User: The target is the manganese transport regulator from Bacillota.

Target sequence: MEKKKGFYTLKGYQKGEPESMTASMEDYLEMICRLLLSEEVVRVSQLALMLHVQPSSASKMVKNLKDDGYLLSERYGYIRLTDKGKHAGDYLLFRHDILNRFLCLINQSEDELEQVEKIEHFINKETVYNIEKFLEQHEK

Starting nanobody: DVQLVESGGGLVQPGGSLRLSCAASESISSFHFMAWYRQGPGEQRELVAVISSGGRTNYADSVKGRFTISRDNAKNMVYLLMSNLRPEDTAVYYCNRLWWGPWGQGTQVTVSS

Every structure and change in binding discussed here comes from computer prediction, with nothing measured at the bench.

How does H32Y/W100S fare in the first round, numbering sequentially along each chain?

Reply: It ranks worse than the starting design, which remains the running best. Originally, the binder's His32 in CDR1 lies against target Asp90, Phe94 and Tyr129, hydrogen bonding to the last, while Trp100 in CDR3 rests on target His87. The variant cannot be placed reliably, so neither substitution can be singled out.

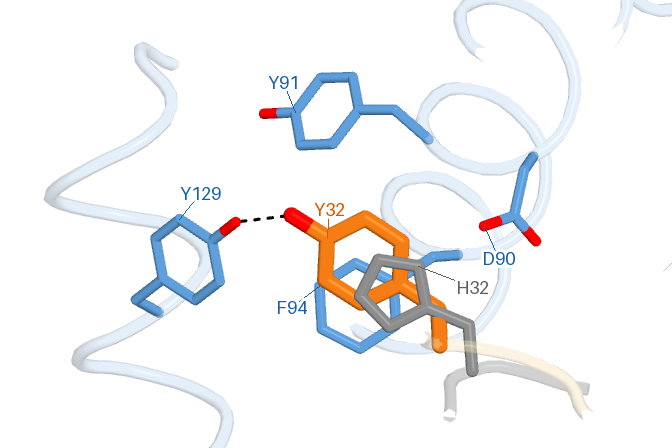
H32Y beside target Asp90, Tyr91, Phe94 and Tyr129, with the old side chain gray, the new one orange and target residues blue. These views use one predicted model apiece and draw its polar contacts as dashes; a bond that most other predictions lack is treated as absent in the text.

User: What about W100F on its own?

Reply: This scores above the start and becomes the running best. Where tryptophan rested only on target His87, phenylalanine also meets Lys86 and Asp90. The smaller ring may settle more easily against this helical surface.

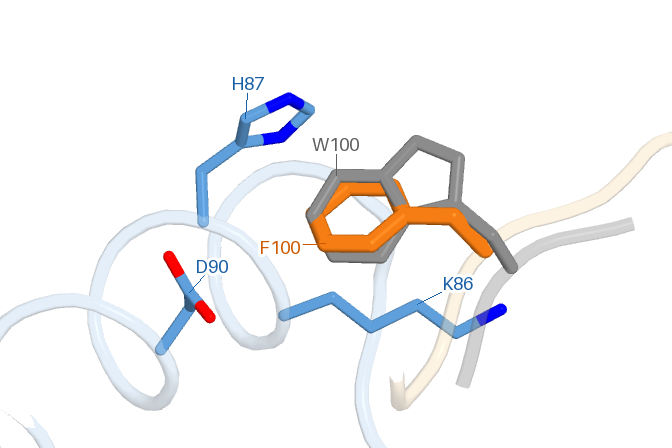
W100F with target Lys86, His87 and Asp90.

User: And F100P at the same position?

Reply: It ranks about level, so Phe100 stays. Proline gives up the ring's packing but makes a backbone hydrogen bond to target Lys86. The binder's His32 and Phe33 gain backbone bonds to target Asp90, while His32 loses its other bond there. These exchanges may cancel, suggesting that an aromatic ring at 100 is dispensable.

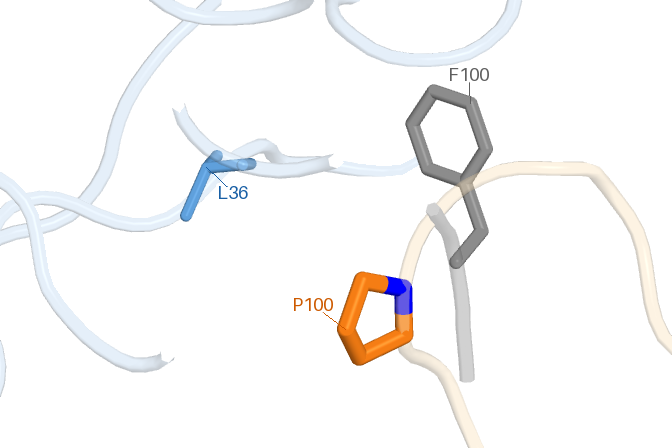
F100P near target Leu36, with the old binder laid onto the new pose.

User: What does R97G do?

Reply: It is predicted to stabilize the complex and is carried forward. Neither arginine nor glycine at this CDR3 position makes lasting contact with the target, but the pose shifts. The binder's Phe31 now reaches target His87 and Asp90, while Trp99 leaves target Cys33 and Phe100 leaves His87. The benefit is probably indirect, with glycine perhaps letting the loop sit differently.

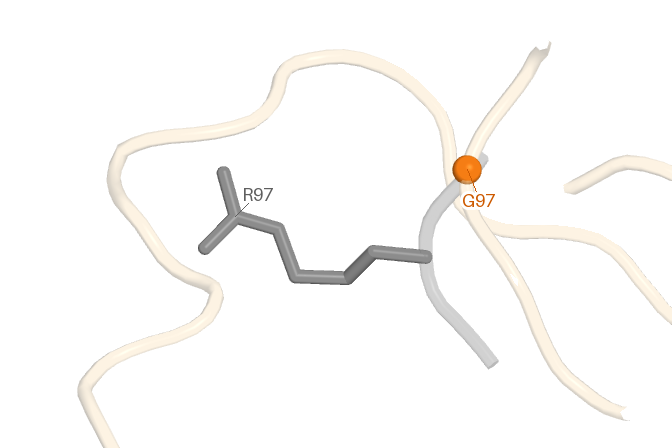
R97G, with no target residue near enough to be drawn.

User: How does F31I/G101R compare with that?

Reply: The pair ranks better and becomes the running best. In CDR1, Ile31 only grazes target His87 and Asp90, where phenylalanine lay against them. In CDR3, Arg101 keeps glycine's backbone bond to target Lys86, adds a salt bridge to Glu40, and hydrogen bonds to the backbone of Leu36, Glu39 and Glu40. The binder's Asp1 also bonds to target Asp83 and Lys86, and Trp99 regains Cys33. Arginine's positive charge plausibly suits this acidic patch, though the two substitutions are not tested separately.

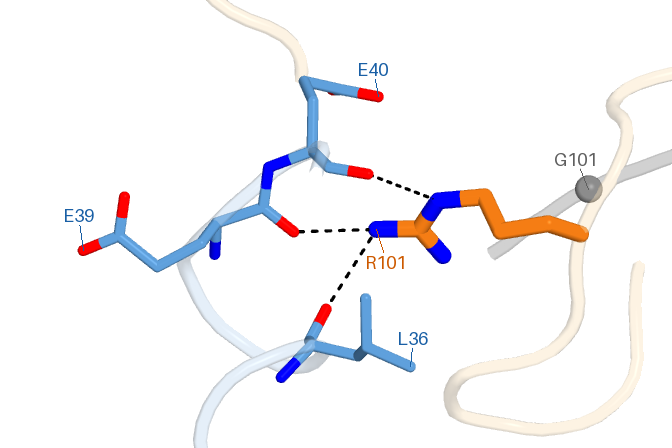
G101R with target Leu36, Glu39 and Glu40.

User: Next is G54I, in CDR2.

Reply: That scores far below the running best and is dropped. Glycine only brushes target Glu132, whereas isoleucine presses against it. The added contact does not itself explain the loss, but a branched, nonpolar side chain may crowd the carboxylate or strain a loop that relies on glycine's flexibility.

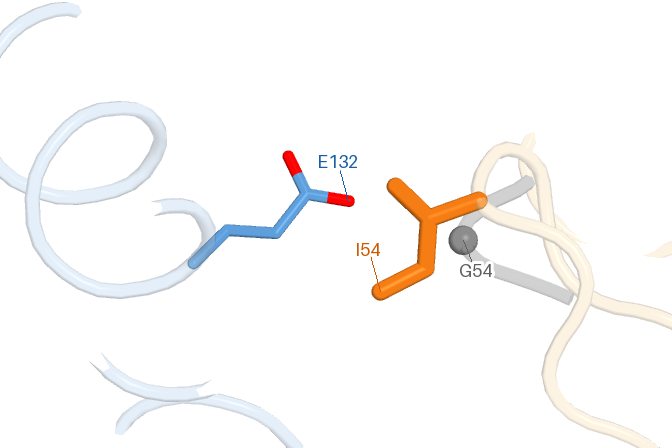
G54I with target Glu132.

User: What happens with R56K/F100G?

Reply: Together they are predicted to destabilize the complex, and the pair is not kept. In CDR2, the binder's Arg56 lies against the target's Arg101, despite their like charges, and forms a salt bridge with target Glu139. Lysine keeps the close positive neighbor but loses the bridge. Gly100 gives up packing on target Lys86 and Asp90, Asp1 loses its bonds to target Asp83 and Lys86, and His32 loses a bond to Asp90. This round alone cannot divide the cost between the substitutions.

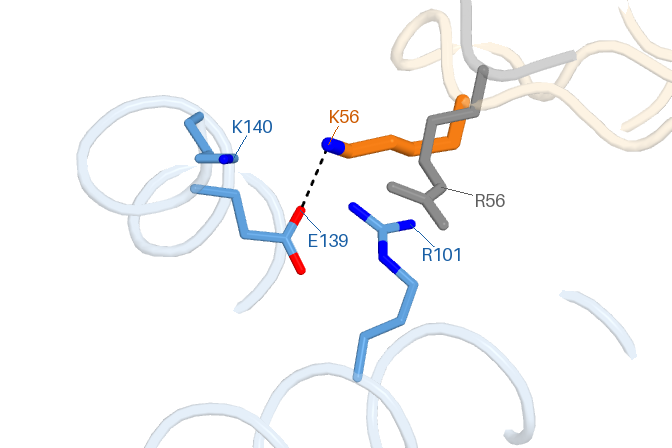
R56K with target Arg101, Glu139 and Lys140.

User: And I31R/W99Y?

Reply: This ranks far worse, leaving the running best unchanged. The binder's Trp99 occupies a largely hydrophobic pocket formed by target Cys33, Leu36, Leu37, Leu81, Lys86, Gly89, Asp90 and Leu93. Tyrosine adds a hydrogen bond to the Asp90 backbone but no longer reaches Leu37 or Lys86. Arg31 only skims target Asp90, without forming a salt bridge. A smaller, more polar ring may fill the pocket less well, although Arg31 could also contribute.

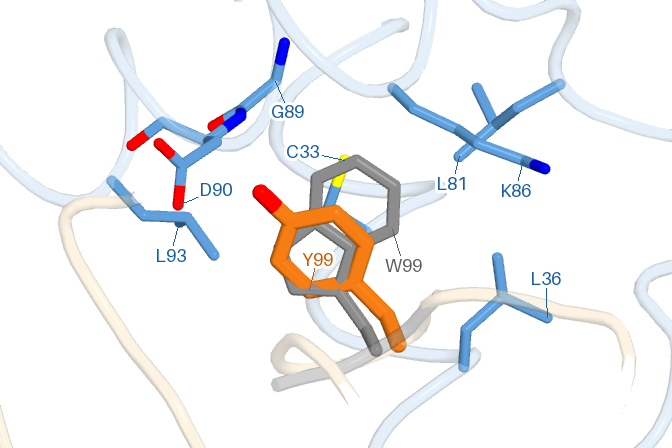
W99Y with target Cys33, Leu36, Leu81, Lys86, Gly89, Asp90 and Leu93.

User: Where does H32N/R101Q land?

Reply: Far below the running best, so it is set aside. Asn32 preserves histidine's hydrogen bonds to target Asp90 and Tyr129, but loses its packing on Tyr91 and Tyr129. Neutral Gln101 gives up arginine's salt bridge to target Glu40 and its hydrogen bonds, keeping only a light touch on Lys86. The binder's Trp103 also loses a bond to Glu40. Lost ring packing, lost charge pairing or both could account for the result.

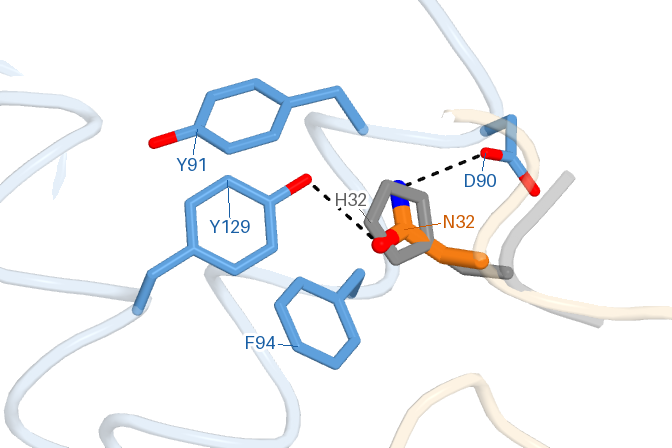
H32N with target Asp90, Tyr91, Phe94 and Tyr129.

User: What is the effect of F33L?

Reply: A large predicted destabilization, so Phe33 stays. This CDR1 ring rests on target Leu93 and Phe94, while its backbone bonds to Asp90. With leucine, no dependable pose emerges. Since leucine is also hydrophobic, the ring's size and flat shape probably matter here.

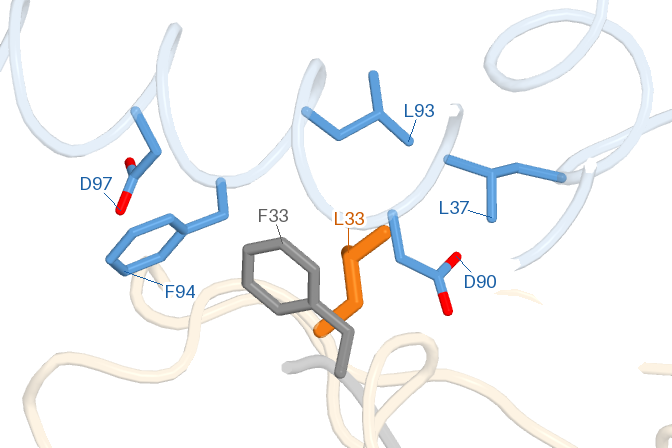
F33L with target Leu37, Asp90, Leu93, Phe94 and Asp97.

User: How about G54M?

Reply: It ranks worse and is not adopted. Methionine extends to the target's Arg101, Glu132 and Glu136, where glycine hardly touched Glu132, and the binder's Arg56 loses its salt bridge to target Glu139. A flexible chain may be easier to accommodate than isoleucine, but both results suggest that nonpolar bulk is a poor match for this charged surface.

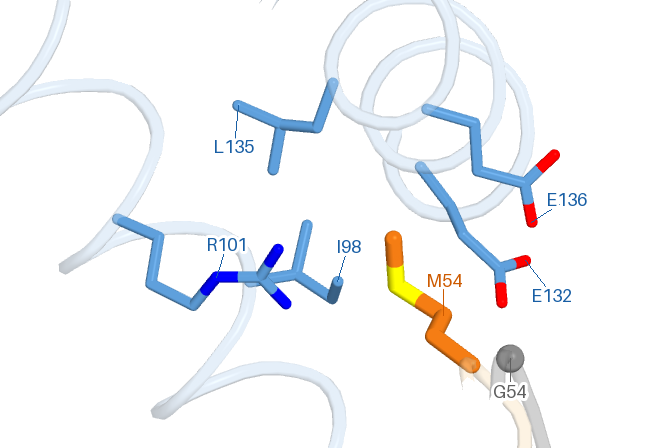
G54M with target Ile98, Arg101, Glu132, Leu135 and Glu136.

User: What does F100Y give?

Reply: A design that scores below the running best, which keeps Phe100. Tyrosine still lies against target Lys86 but loses Asp90, and the neighboring Trp99 loses target Leu37. The added hydroxyl gains no hydrogen bond to the target and may nudge the loop out of place.

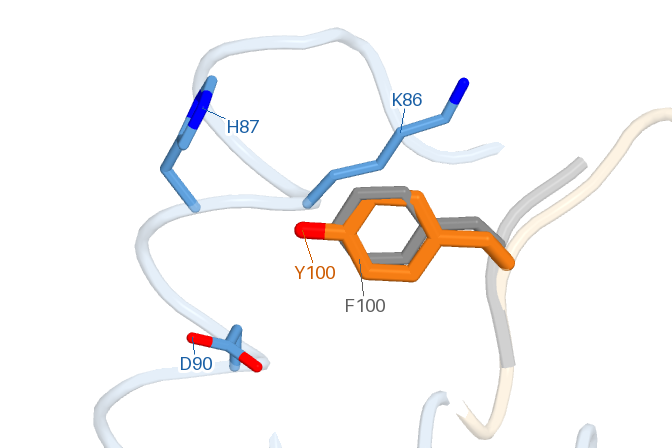
F100Y with target Lys86, His87 and Asp90.

User: And F100G by itself?

Reply: This ranks better and takes over as the running best. Glycine loses the ring's contacts with target Lys86 and Asp90 and just grazes Leu36. CDR3 rearranges its contacts: Leu98 gains target Leu93, the binder's Arg101 pairs with target Glu74, and Trp99 leaves Cys33, Leu36 and Leu37. Glycine may free the loop to adopt a more favorable arrangement. Because R56K/F100G scored lower from the same parent, the lysine now looks like the liability in that pair.

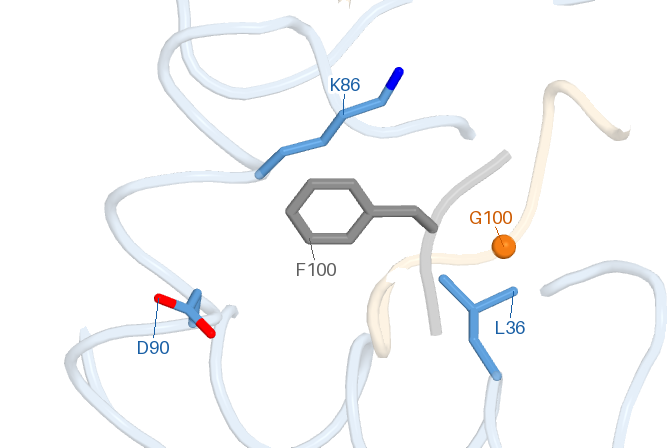
F100G with target Leu36, Lys86 and Asp90.

User: How does F33I do on that design?

Reply: It falls far below the running best and is discarded. Isoleucine keeps contact with target Leu93 but loses Phe94 and the backbone bond to Asp90. The pose shifts, His32 loses a bond to target Asp90, and the binder's Arg56 and Arg101 lose their salt bridges to target Glu139 and Glu74. Together with the leucine result, this suggests that the aromatic ring helps position the whole binder.

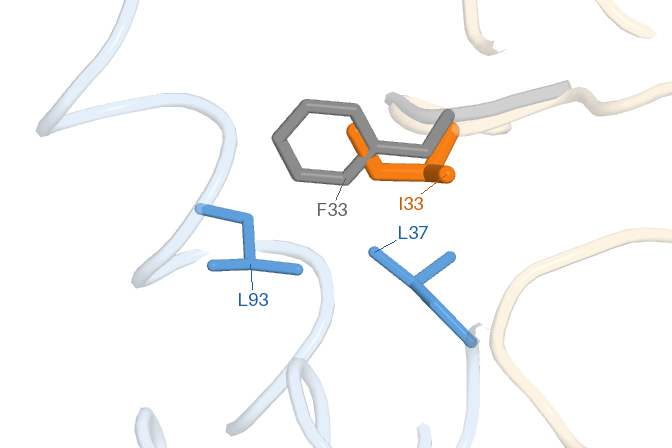
F33I with target Leu37 and Leu93, with the old binder laid onto the new pose.

User: What about P102T?

Reply: It is predicted to destabilize the complex greatly, so Pro102 remains. This CDR3 proline only lightly touches target Arg80 and Lys86, and threonine makes no persistent contact. The pose moves, and although Trp99 regains target Cys33 and Leu37, Leu98 loses Leu93. Salt bridges from framework Arg45 to target Glu40 and from the binder's Arg101 to target Glu74 also break. Proline probably matters by holding the loop's shape.

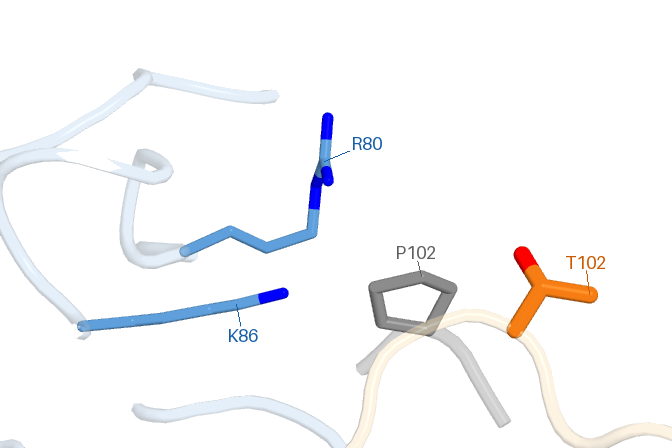
P102T with target Arg80 and Lys86.

User: And R56N/R101G?

Reply: That pair ranks worse and is not carried forward. Asn56 loses the salt bridge to target Glu139 and hardly touches the target's Arg101. The binder's Gly101 loses the bridge to target Glu74 and only brushes Arg80 and Lys86. Both substitutions remove a charge pair, so either could be responsible.

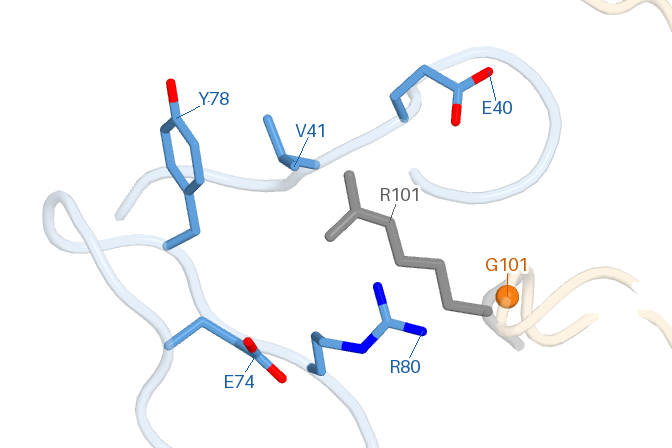
R101G with target Glu40, Val41, Glu74, Tyr78 and Arg80.

User: Which design is best overall?

Reply: The one carrying F31I/R97G/F100G/G101R, with position 100 having started as tryptophan. It ranks far better than the start and its modelled interface is confident, though whether it really binds is unknown.

Final sequence: DVQLVESGGGLVQPGGSLRLSCAASESISSIHFMAWYRQGPGEQRELVAVISSGGRTNYADSVKGRFTISRDNAKNMVYLLMSNLRPEDTAVYYCNGLWGRPWGQGTQVTVSS

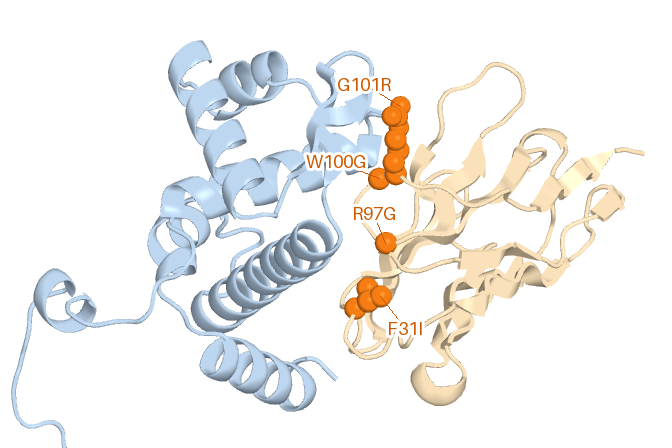
The whole final complex, with the target pale blue, the binder pale orange and side chains that differ from the start as orange spheres.

User: What does this target want from a binder?

Reply: The predictions favor rings against the target helix bearing Asp90, Tyr91, Leu93 and Phe94. Phe33 has the clearest support, as both aliphatic replacements rank far worse. His32 combines packing with hydrogen bonds to target Asp90 and Tyr129, and Leu98 covers target Leu37 and Leu93. Tryptophan appears preferable at 99, although it ends up mainly against target Lys86. Positions 32 and 99 were changed only in pairs, so their requirements are less certain.

Around that core, the predictions favor complementary charges: binder Arg56 with target Glu139, Arg101 with Glu74, Arg45 with Glu40, and Asp1 with Arg80 and Lys86. Arginine seems preferable to lysine at 56, while positions 1 and 45 were never varied. Loop shape also appears to count, with glycine favored at 97 and 100 and proline at 102.

The changes to avoid are nonpolar bulk at 54, tyrosine at 100, replacing Phe33 or Pro102 and, more tentatively, removing the charges at 56 and 101. More contact at one position does not reliably help: enlarging the binder's Gly54 adds packing and ranks worse, while trimming Phe100 to glycine removes packing and ranks better.